Scientist: The target is a bacterial carboxymuconolactone decarboxylase-like domain-containing protein, with this sequence: MNKKIEEMVALGAAYALHCRPCMEYHKQQALEAGLTQEEMQAAIGVAEAVREGAGRKNKSFAEDLFGSLKAEGCCPAGSACCP

The starting design is an 89-residue minibinder: SSEDEAKKIIAKNEDLALKGFAAAAKFAKKLAESDDDDDDLIDKAMKGWNILVGSAALIKLVEENGDVKKAKKGRKKLQKMYDEIIASS

Co-folded model of the target and the binder:
Amino acid sequence: MNKKIEEMVALGAAYALHCRPCMEYHKQQALEAGLTQEEMQAAIGVAEAVREGAGRKNKSFAEDLFGSLKAEGCCPAGSACCP
Amino acid sequence: SSEDEAKKIIAKNEDLALKGFAAAAKFAKKLAESDDDDDDLIDKAMKGWNILVGSAALIKLVEENGDVKKAKKGRKKLQKMYDEIIASS
């Protein structure tokens, strides 16, 4: 398998797992594999986007299960509440 | 030959993995520049990442198990996903 592909996956995983030593190690491995600074930054950015998306879906799941997590009340007649 | 077919499908999945990564990076950058969280951009970034990871897994399937047929079938599905997210951008 192409080493660049392996390190792109590894950098994303290291970031998502909050493993600082993993990120340092895989930065060196990525440089040796020929990743540019832009490619390494992109791997981290993708991991952050995925983490944000998962967090939003998890919050939506919790709201379905437990009800609204916001402090605001229900919609009386109008419109400020979710359906 | 079966060796030639394995080398071809590995190369095709390597190309698709890099394309999936580039797409994920593009949509993640657009998401970072947006004032609002955009579910469409998030979905596309996640799909681009899945193409990267899925293509890498198909390469491993060929290298470790020799399963060229499953890798070809899997690549077709991932290529369709790539084409869909690029066409809608």

How does it sit?

Colleague: Its first two helices lie against a mostly helical surface, covering target M1, I5, M8 and V9 and a stretch from target A42 to R56. Structures and outcomes here are all computed, with no assay behind them. Each candidate is compared with the parent, the best design so far.

Scientist: Binder L52, in helix 2, rests on target V9. Is L52N worth pursuing for binding?

Colleague: No, it is predicted to bind worse. No reliable pose emerges, but a polar amide probably makes a poor partner for valine.

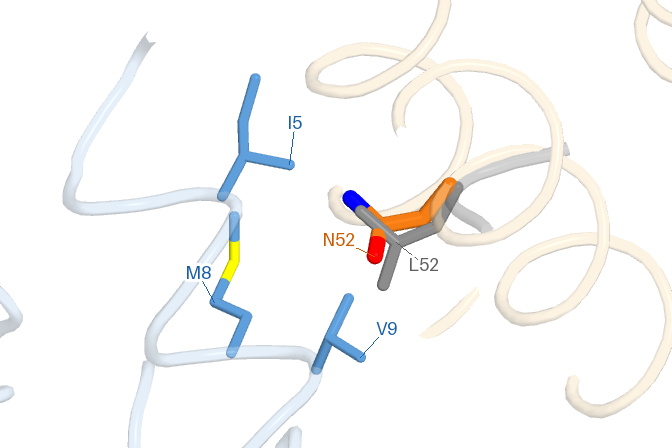
L52N near target I5, M8 and V9, with the old side chain gray, the new one orange and target residues blue. Dashes in these pictures mark polar contacts in a single prediction; the text goes by what most predictions agree on, which may be fewer bonds.

Scientist: Binder F21, in helix 1, touches target M8, A42 and A43. What affinity change is expected for F21W?

Colleague: A predicted decrease. The placement is uncertain, though the larger indole may not fit where the phenyl ring does.

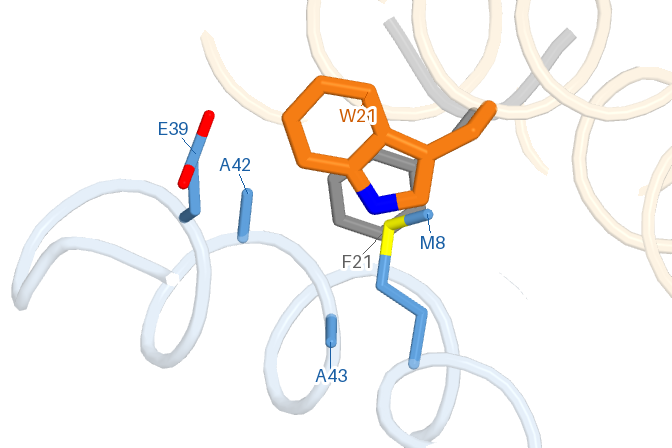
F21W with target M8, E39, A42 and A43.

Scientist: Binder A17, in helix 1, meets target I5. Would binding suffer with A17F?

Colleague: Yes, modelled binding suffers. There is no dependable pose, but a ring plausibly crowds a spot suited to a methyl group.

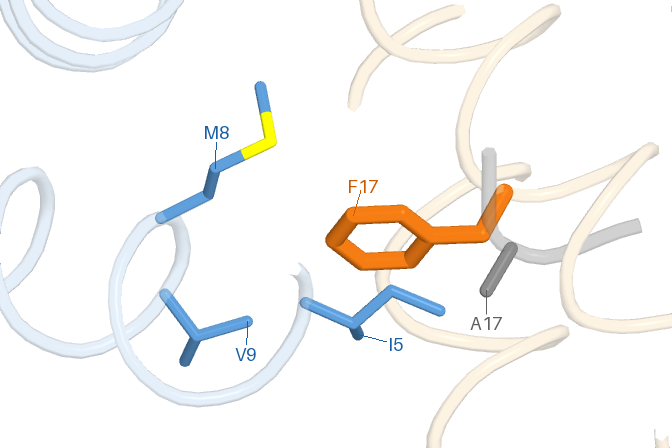
A17F with target I5, M8 and V9.

Scientist: F21L changes the ring against target M8, A42 and A43, while D39E lengthens a helix 2 acid paired with target R56. Is the combination worth pursuing?

Colleague: No, it is predicted to bind worse, without a clear pose. Reduced packing or a disturbed salt bridge could each be responsible.

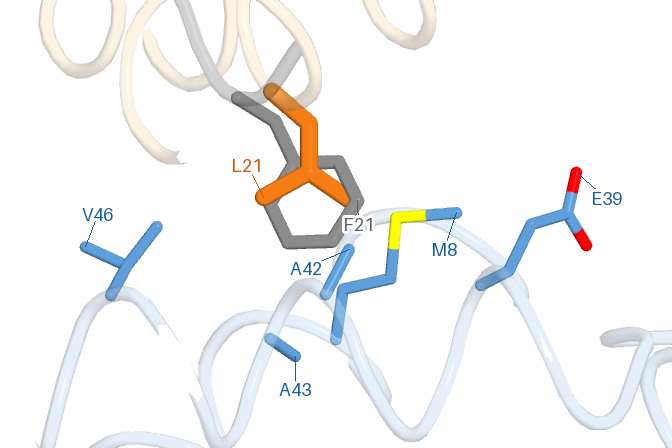
F21L with target M8, A42, A43 and V46.

Scientist: What change is expected for F21R, at that same nonpolar patch?

Colleague: Computed affinity falls, and the pose is unresolved. Charge probably suits the patch poorly. Together, the substitutions here suggest a preference for phenylalanine's shape as well as its hydrophobicity.

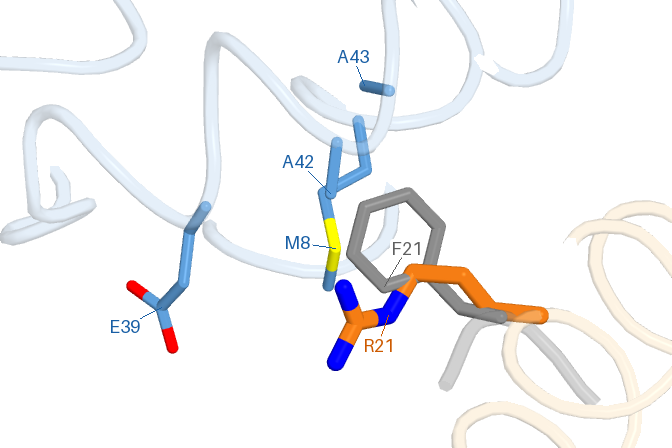
F21R with target M8, E39, A42 and A43.

Scientist: Binder E63, in helix 2, lies against target M1 and hydrogen-bonds to its backbone. Would E63R hurt binding?

Colleague: Yes, in the prediction. The candidate cannot be placed reliably, but arginine presumably cannot take over glutamate's role as a hydrogen-bond acceptor.

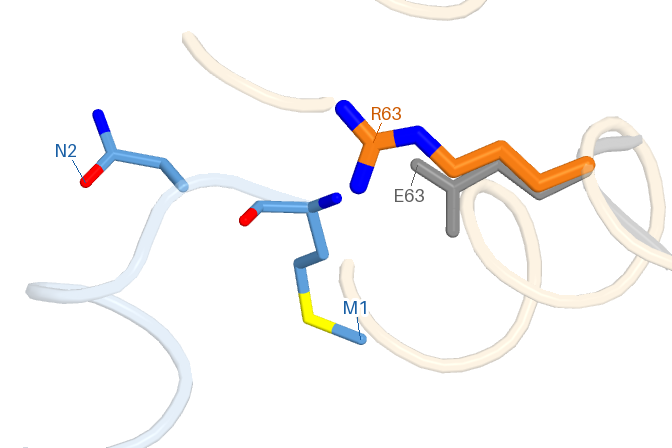
E63R laid onto the parent's pose, with target M1 and N2.

Scientist: Binder V53, in helix 2, contacts target V9. Is V53A worth pursuing?

Colleague: Not for binding, which is predicted to stay about the same. Alanine only grazes target V9, and binder E14 stops packing against target N2. Those contacts seem dispensable here, and the parent stays.

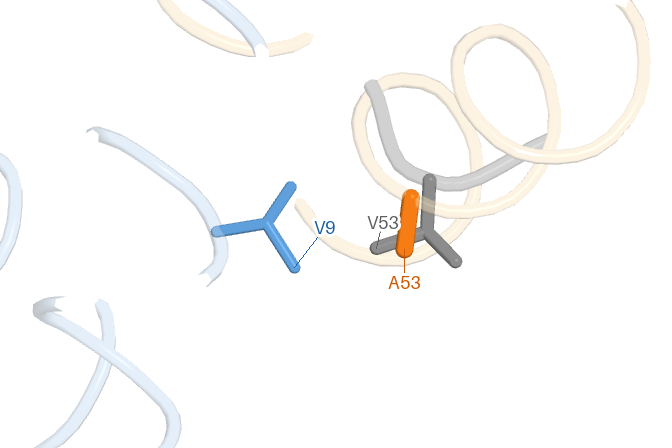
V53A with target V9.

Scientist: Binder L18, in helix 1, touches target M8, and binder E63 bonds to target M1. What is expected from L18V with E63D?

Colleague: Lower predicted affinity, with no trustworthy pose. Both side chains shorten and may fall short of their partners, but their effects cannot be separated.

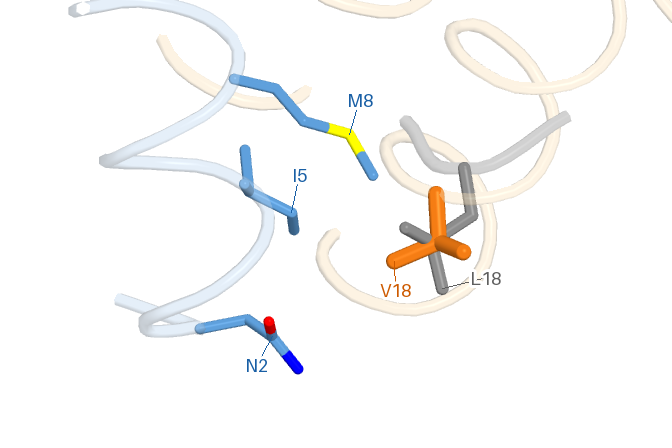
L18V with target N2, I5 and M8.

Scientist: Binder A56, in helix 2, sits against target M1. Would binding suffer with A56V?

Colleague: Yes, it is expected to. The arrangement is uncertain, though branched valine could crowd the methionine or sit less comfortably in the helix.

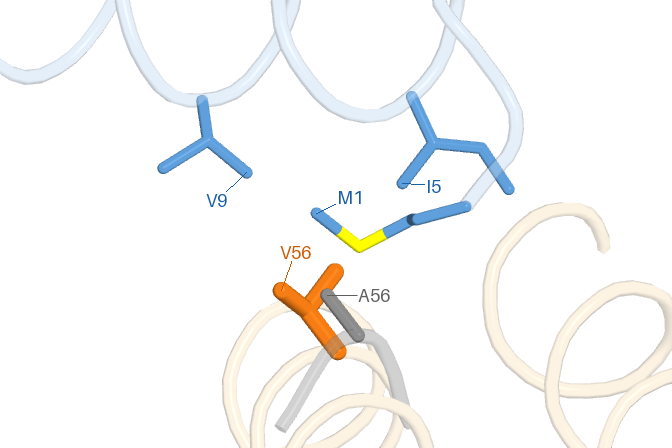
A56V with target M1, I5 and V9.

Scientist: Binder L31, in helix 1, only brushes target A49 and E52. Is L31F worth pursuing?

Colleague: Yes, it is predicted to bind better. The ring lies against target E52 and R56, probably using the nonpolar stems of these charged side chains. This candidate becomes the parent.

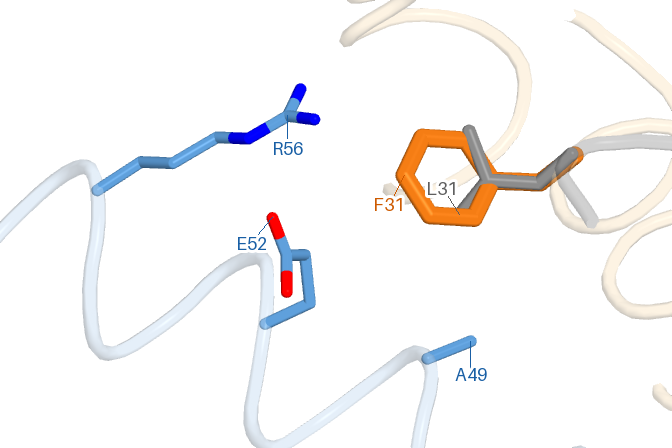
L31F with target A49, E52 and R56.

Scientist: Binder I42, in helix 2, contacts target G53 and R56. What affinity change is expected for I42L?

Colleague: A predicted increase. Leucine keeps both partners and adds target A49 and E52. Binder M46 also gains target A54, while binder D37 stops packing against target R56. Branching farther from the backbone seems to fit this helix face better, and I42L is carried forward.

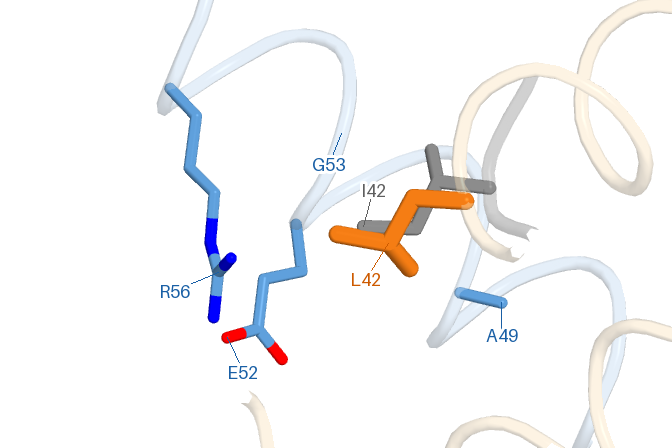
I42L with target A49, E52, G53 and R56.

Scientist: Binder D38, in a loop, and binder K73, in helix 3, make no lasting target contact. Would D38S with K73A hurt binding?

Colleague: No, modelled binding improves, and both join the parent. The serine just skims target R56 and the alanine has no steady partner, so contacts do not explain the gain, and neither substitution can be credited alone.

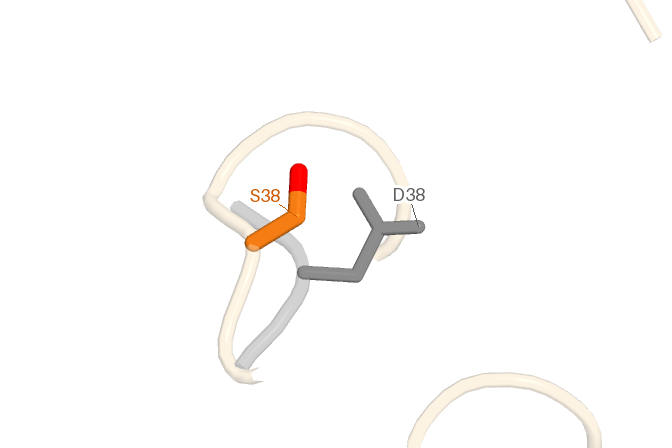
D38S, with no target residue close enough to draw.

Scientist: In this parent, binder L18 touches target I5 and M8. Is L18I worth pursuing?

Colleague: No, it is predicted to bind far worse. Isoleucine touches the same two residues, so the contacts leave this unexplained. Like valine earlier, it branches near the backbone, which may suit the helix poorly.

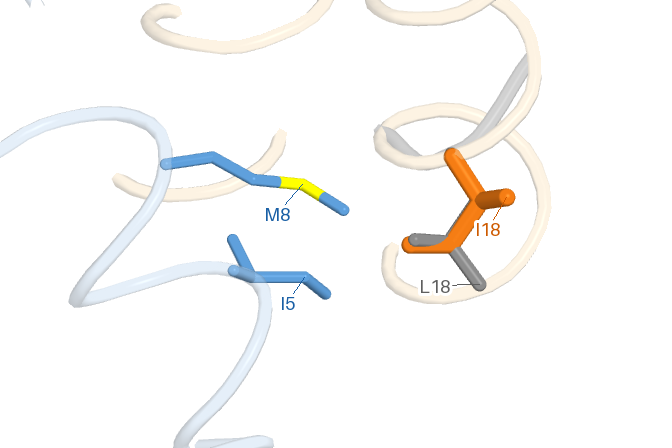
L18I with target I5 and M8.

Scientist: Binder E14, in helix 1, hydrogen-bonds to the backbone of target N2 and leans on target I5. What is expected for E14F?

Colleague: A large drop in computed affinity, with no settled pose. A phenyl ring cannot make that hydrogen bond, which may help position the target's N-terminus.

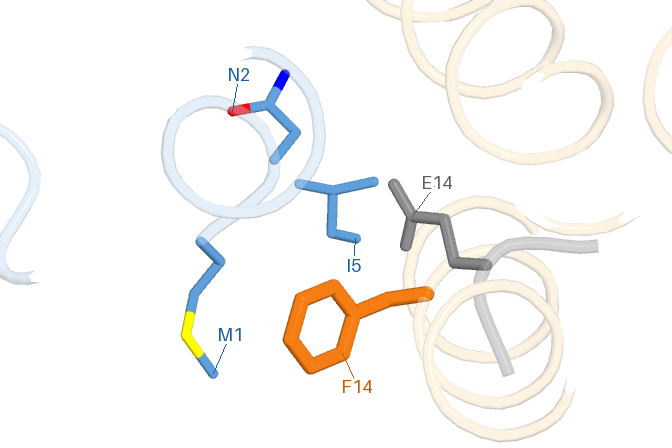
E14F with target M1, N2 and I5.

Scientist: Binder E63 still touches target M1 and bonds to its backbone. Would binding suffer with E63F?

Colleague: Yes, predicted binding suffers greatly. The ring meets target N2 instead. Binder E14 also loses its hydrogen bond to target N2, binder L18 its contact with target I5, and binder K60 a salt bridge to target E6. The glutamate may hold this whole end in place.

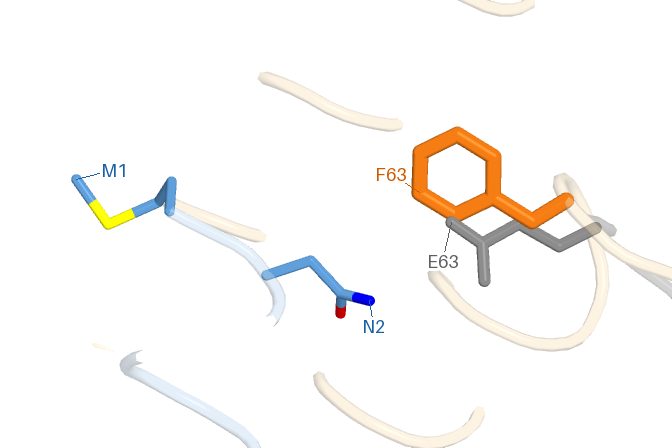
E63F with target M1 and N2.

Scientist: Binder L42 spans target A49, E52, G53 and R56. Is L42M worth pursuing?

Colleague: No, it is predicted to bind far worse. Methionine keeps only target G53, and binder M46 loses target A54. Since isoleucine also trails leucine, shape probably matters more than hydrophobicity alone.

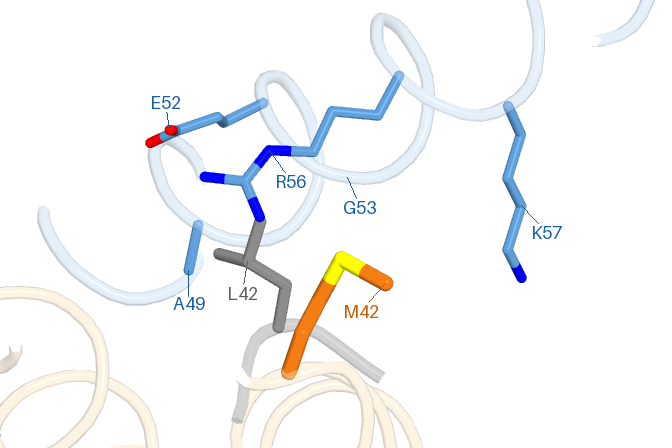
L42M with target A49, E52, G53 and R56.

Scientist: Binder V53 rests on target V9, and binder E63 bonds to target M1. What change is expected for V53A with E63L?

Colleague: A large predicted decrease, without a reliable pose. V53A alone is about neutral in the starting design, so losing the glutamate is the likelier cause, though this pair does not isolate it.

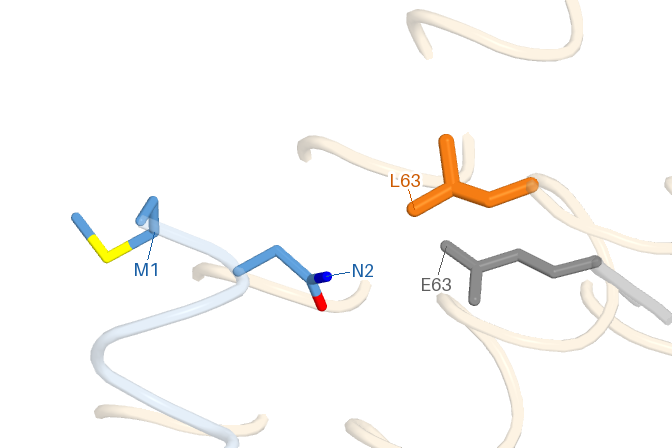
E63L with target M1 and N2.

Scientist: Which design is best overall?

Colleague: The one carrying L31F, D38S, I42L and K73A. It is predicted to bind far better than the starting design, with a confidently modelled interface. Its sequence is: SSEDEAKKIIAKNEDLALKGFAAAAKFAKKFAESDDDSDDLLDKAMKGWNILVGSAALIKLVEENGDVKKAKAGRKKLQKMYDEIIASS

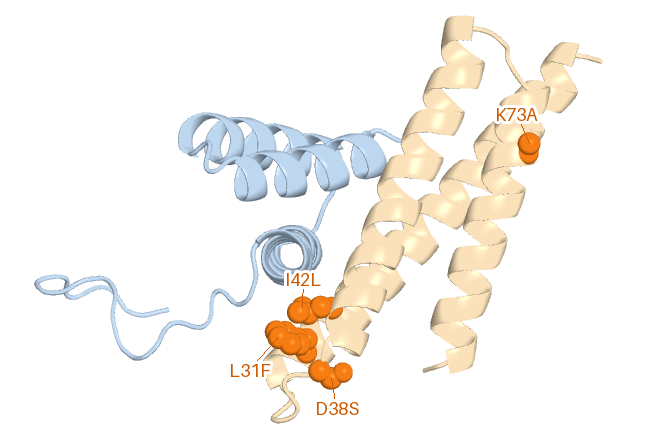
The final complex, with the target pale blue, the binder pale orange and side chains that differ from the start as orange spheres.

Scientist: What does this target want from a binder?

Colleague: The predictions favor a closely fitted nonpolar face with acidic side chains at its ends. At the target's N-terminus, they favor binder glutamates 14 and 63, which hydrogen-bond to the backbone. Against target M1, I5, M8 and V9, they favor small alanines at binder 17 and 56, leucines at 18 and 52, and phenylalanine at 21. Binder 53 appears more tolerant.

Around target E52 and R56, they favor phenylalanine at binder 31 and leucine at 42. Binder S38 and A73 are favored as a pair, for unclear reasons. Binder M46 and W49 add packing, while binder D37 and D39 pair with target R56 and binder D43 with target K57, though no candidate tests these individually.

The predictions argue against replacing either glutamate, enlarging the two alanines, or putting polar groups into the nonpolar face. Even similar side chains fare poorly at binder 18 and 42.